The target is a class I SAM-dependent methyltransferase from Alphaproteobacteria.

Target sequence: MSERHERSAVGSGTRNVRSWEGSMRSDQELFAKGLATYQKVVAANYMAHREVYGVLRQVLLDEASNGFVFADLACGTAPGSAAALAGSNVARYIGIDISQPSLDAAKEALAPLSCPVELRCGDFVAAIDYWKGPLDVVWIGQSLHHLLAPDKGIFMGKIRDLLPRDGLFLIWEPTRLEGEDREGWLERFHQMRPEWASISDEEFAAFESHCRASDYAETAATWIGMGRDAGFRTADELMMVPNRLARVYRFRH

Starting minibinder sequence: MELTFEEIKRIFRSNSEAYFVFQIAYSLKLKEPGNPESLSDDELIRFALRVLKQFEEDQKKGR

All structures and binding effects described here are computed predictions, not measurements.

In round 1, changing binder alanine 25 to valine appears inconsequential for predicted binding. In the binder's second helix, Ala25 rests against target Leu30, and valine also reaches target Phe31. Nearby binder Val21 loses contact with target Gly34, which may offset the gain. The starting design remains the reference, the best design so far and the basis for the next edit.

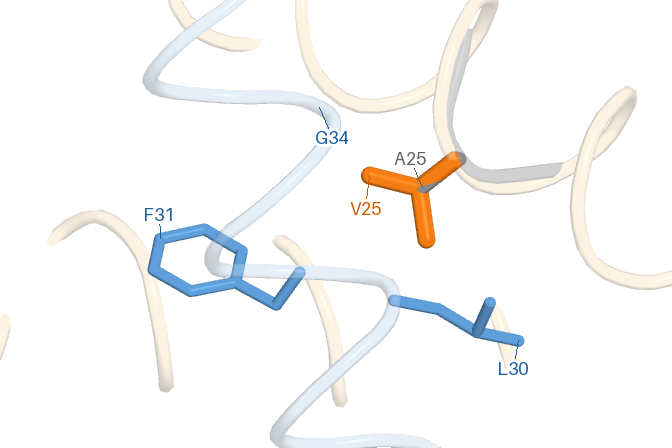
Alanine 25 to valine, with the old side chain in gray, the new one in orange, and target Leu30, Phe31 and Gly34 in blue. Only one of the repeated predictions is pictured each time, with dashes for its possible hydrogen bonds; the text counts only contacts that most of the models share.

Round 2 changes arginine 50 to alanine and glutamate 56 to aspartate in the third helix, and the computed verdict is neutral for binding. Ala50 gives up a salt bridge to target Asp27, while Asp56 stays against target Ser99 and Pro101 and adds a hydrogen bond to that serine. The effects may be small or may cancel, and neither edit is kept.

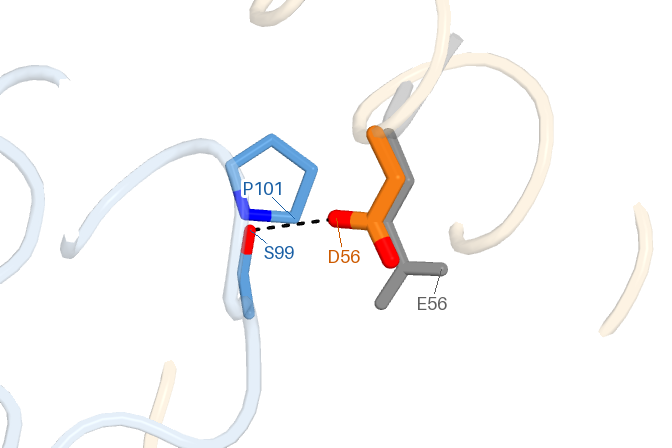
Glutamate 56 to aspartate, with target Ser99 and Pro101.

According to the round 3 prediction, serine 27 to alanine makes the binder no better or worse at holding the target. This second-helix position still touches target Ala206 but loses its hydrogen bond to that residue's backbone, suggesting that the hydroxyl is dispensable. The reference is unchanged.

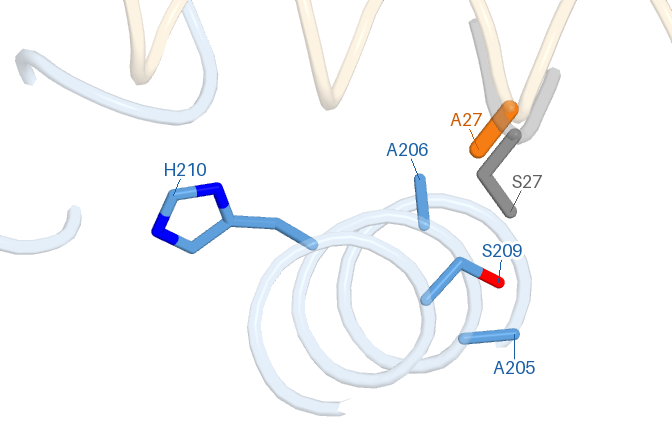
Serine 27 to alanine, with target Ala206, Ser209 and His210.

In round 4, glutamine 54 to leucine is classed as enhancing predicted affinity. Gln54, in the third helix, lies against target Phe31; leucine keeps that contact and adds target Gln28. A nonpolar side chain plausibly suits the aromatic ring better than an amide does. Leu54 enters the reference.

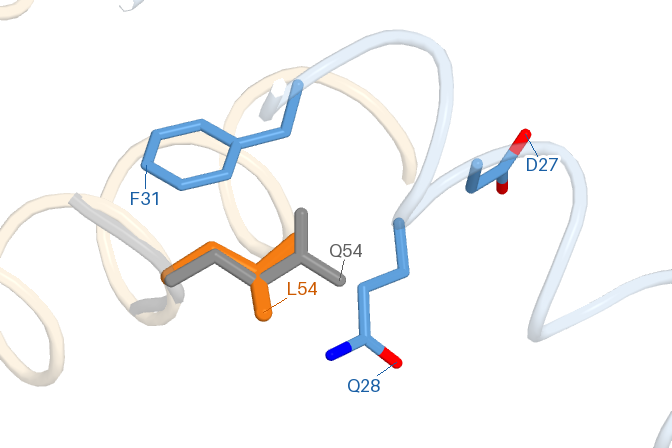
Glutamine 54 to leucine, with target Asp27, Gln28 and Phe31.

Following tyrosine 19 to histidine in round 5, the target is expected to be bound about as well as by the reference. This second-helix residue trades packing against target His146 for a hydrogen bond to it and a contact with target His210. The exchange seems even, and Tyr19 stays.

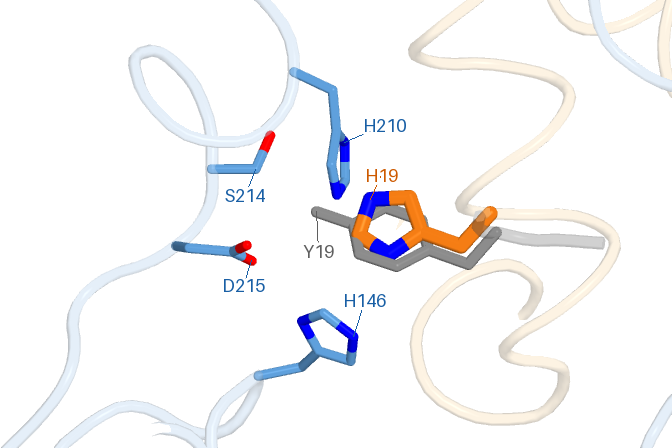
Tyrosine 19 to histidine, with target His146, His210, Ser214 and Asp215.

For the round 6 binder, carrying lysine 60 to arginine, modelled association is on par with the reference. Both long, positively charged side chains reach from the third helix to target Pro101, which offers no charged partner. The edit is dropped.

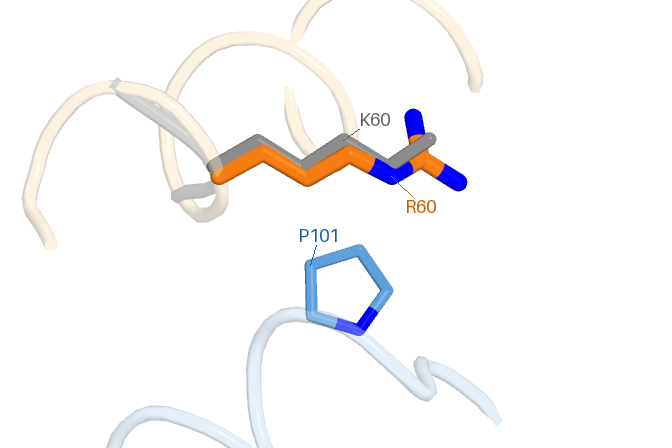
Lysine 60 to arginine, with target Pro101.

In round 7, serine 27 to alanine together with glutamate 56 to methionine appears beneficial to predicted binding. Ala27 still touches target Ala206 but forfeits hydrogen bonds to the target backbone at Ala206 and His210. Met56 meets target Ser99 and Pro101 as glutamate does, but without a charge. The neutral result for Ala27 in round 3 points to methionine as the likelier cause, although that comparison uses an earlier reference. Both edits are carried forward.

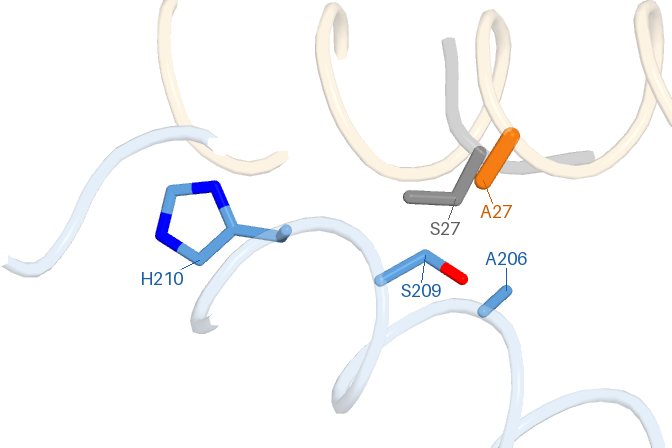
Serine 27 to alanine, with target Ala206, Ser209 and His210.

Round 8 changes arginine 10 to tyrosine and serine 14 to tryptophan, and the computed verdict is strongly destabilizing for binding. In the first helix, Tyr10 loses arginine's contact with target Asp123. In the following loop, Trp14 still touches target Ile98 but lacks serine's hydrogen bond to Asp123. Crowding by tryptophan or the loss of polar partners for the aspartate could be responsible. Neither edit is kept.

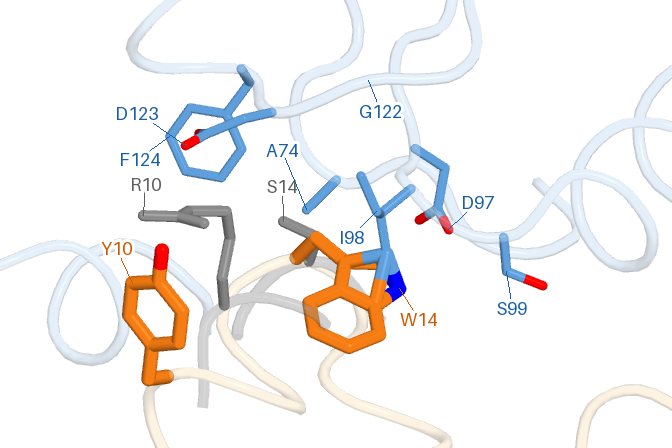
Arginine 10 to tyrosine and serine 14 to tryptophan, with target Asp97, Ile98, Asp123 and Phe124.

According to the round 9 prediction, serine 14 to glycine makes the binder better at holding the target. The hydrogen bond to target Asp123 gives way to one between the backbones of Gly14 and target Ile98, and binder Asn15 and Leu52 also gain contact with that isoleucine. Having no side chain probably lets the loop settle closer. Gly14 joins the reference.

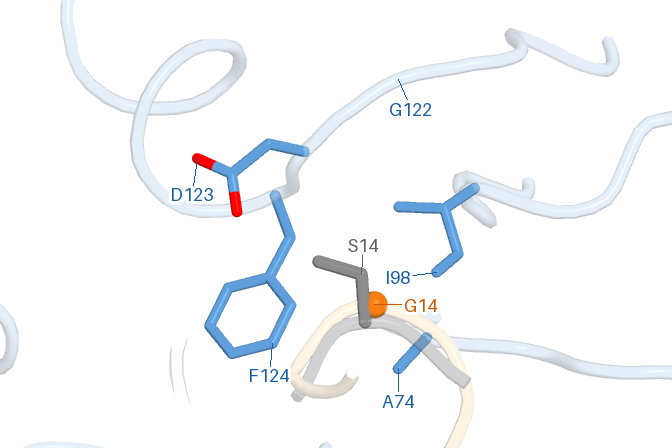
Serine 14 to glycine, with target Ile98, Gly122 and Asp123.

In round 10, tyrosine 19 to histidine on the updated reference is classed as neutral for predicted affinity. Tyrosine here touches target His146 and His210, whereas histidine touches only His146 and hydrogen-bonds to it. The new bond again seems to bring no net advantage, and Tyr19 is retained.

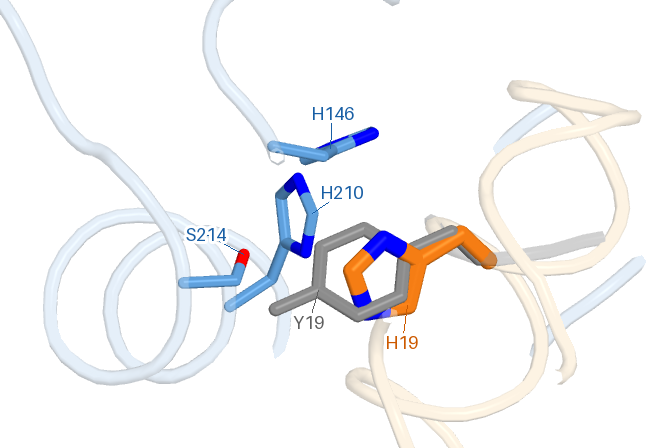
Tyrosine 19 to histidine, with target His146, His210 and Ser214.

Following methionine 56 to leucine in round 11, the target is expected to be bound less well than by the reference. Both residues touch target Ser99, so the local contact does not explain the decline. Elsewhere, binder Leu52 parts from target Ile98, and binder Arg13 from target His146. Flexible, unbranched methionine may fit where branched leucine shifts the interface. Met56 stays.

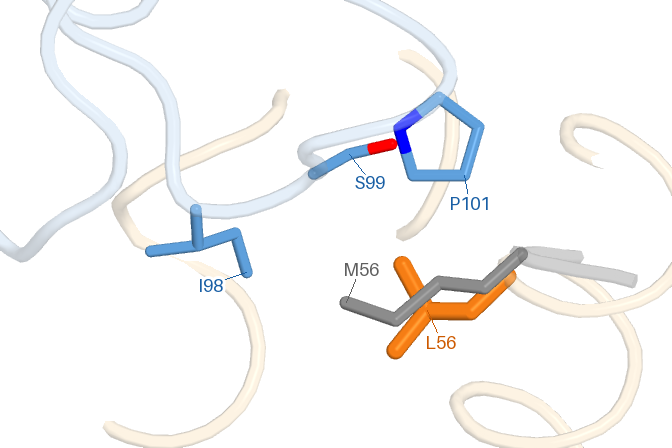
Methionine 56 to leucine, with target Ile98, Ser99 and Pro101.

For the round 12 binder, carrying valine 21 to isoleucine and arginine 63 to serine, predicted association matches the reference. In the second helix, Ile21 keeps target Phe31, Gly34 and Leu35 but loses Tyr38. At the binder's C-terminus, Ser63 gives up contacts with target Asp104 and Ala105 and a salt bridge to target Glu108. The contacts leave it unclear why these losses are tolerated. Neither edit is adopted.

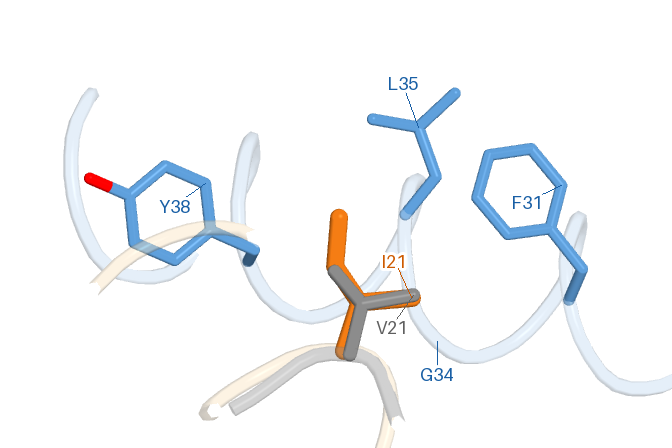
Valine 21 to isoleucine, with target Phe31, Gly34, Leu35 and Tyr38.

In round 13, leucine 28 to phenylalanine appears to make little difference to modelled binding. The ring preserves this second-helix position's contacts with target Lys33, Glu202 and Ala206 and adds Glu203. Such a charged neighborhood may offer little reward for extra hydrophobic bulk, and Leu28 remains.

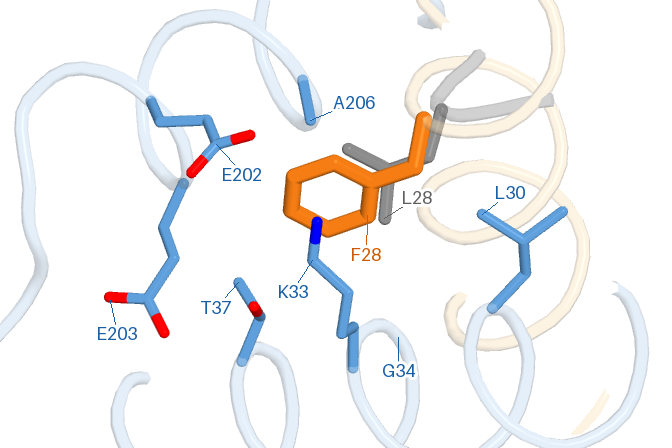
Leucine 28 to phenylalanine, with target Lys33, Glu202, Glu203 and Ala206.

Round 14 changes valine 51 to isoleucine, and the computed verdict is neutral for binding. Valine, in the third helix, only grazes target Phe31, while the longer isoleucine rests against it. Neighboring binder Leu52 loses contact with target Ile98, possibly cancelling the benefit. The reference stands.

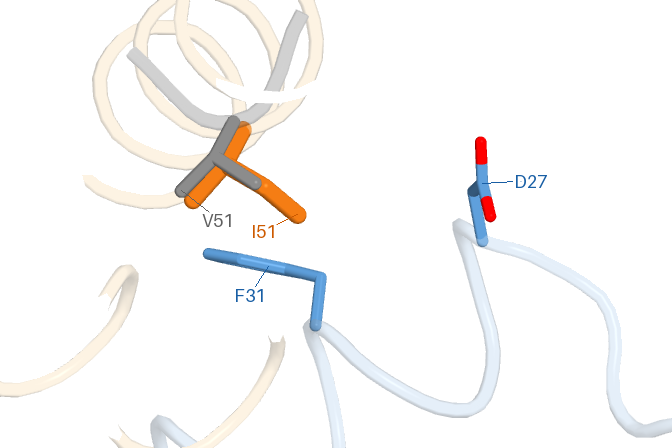
Valine 51 to isoleucine, with target Asp27 and Phe31.

According to the round 15 prediction, glutamate 17 to tyrosine with valine 21 to tyrosine makes the binder far worse at holding the target. In the reference, both second-helix residues touch target Tyr38, and Val21 also nestles among target Phe31, Gly34 and Leu35. The variant cannot be placed reliably on the target, so its contacts are unknown. Two added rings may overfill this surface, but neither can be blamed alone. Both are discarded.

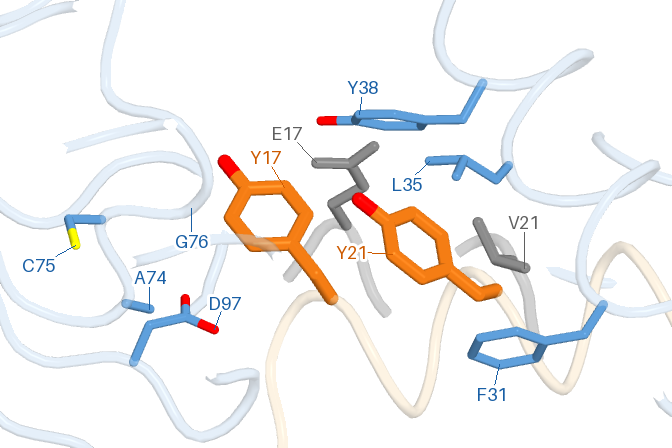
Glutamate 17 to tyrosine and valine 21 to tyrosine, with target Phe31, Leu35, Tyr38 and Asp97.

The best design overall is the reference from round 9, combining serine 14 to glycine, serine 27 to alanine, glutamine 54 to leucine and glutamate 56 to methionine. It is predicted to bind far better than the starting design, and its interface is modelled with confidence.

Final sequence: MELTFEEIKRIFRGNSEAYFVFQIAYALKLKEPGNPESLSDDELIRFALRVLKLFMEDQKKGR

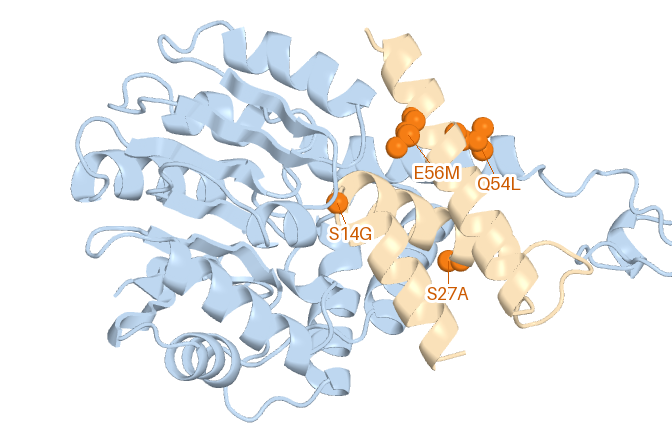
The final complex, with the target in pale blue, the binder in pale orange and the side chains that differ from the start as orange spheres.

Against this target, the predictions favor a binder whose second helix lays nonpolar Phe20, Val21 and Ile24 across the surface formed by target Phe31, Leu35, Tyr38 and Phe207. They favor glycine at binder position 14 for backbone pairing with target Ile98, leucine at 54 against target Phe31, and methionine at 56 beside target Ser99, with alanine sufficient at 27. Polar contacts accompany this packing: binder Asn15 hydrogen-bonds to target Asp97 and Ser102, and binder Arg13, Lys29 and Glu32 form salt bridges to target Asp123, Asp27 and Arg25, respectively. These polar residues, like Phe20 and Ile24, are never edited, so their value is inferred from the structure alone.

Modestly larger side chains at binder positions 25, 28, 51 and 60 bring no predicted gain, nor does histidine at 19. The predictions argue against leucine at 56 and, most strongly, against pairs of large aromatic residues at 10 and 14 or at 17 and 21.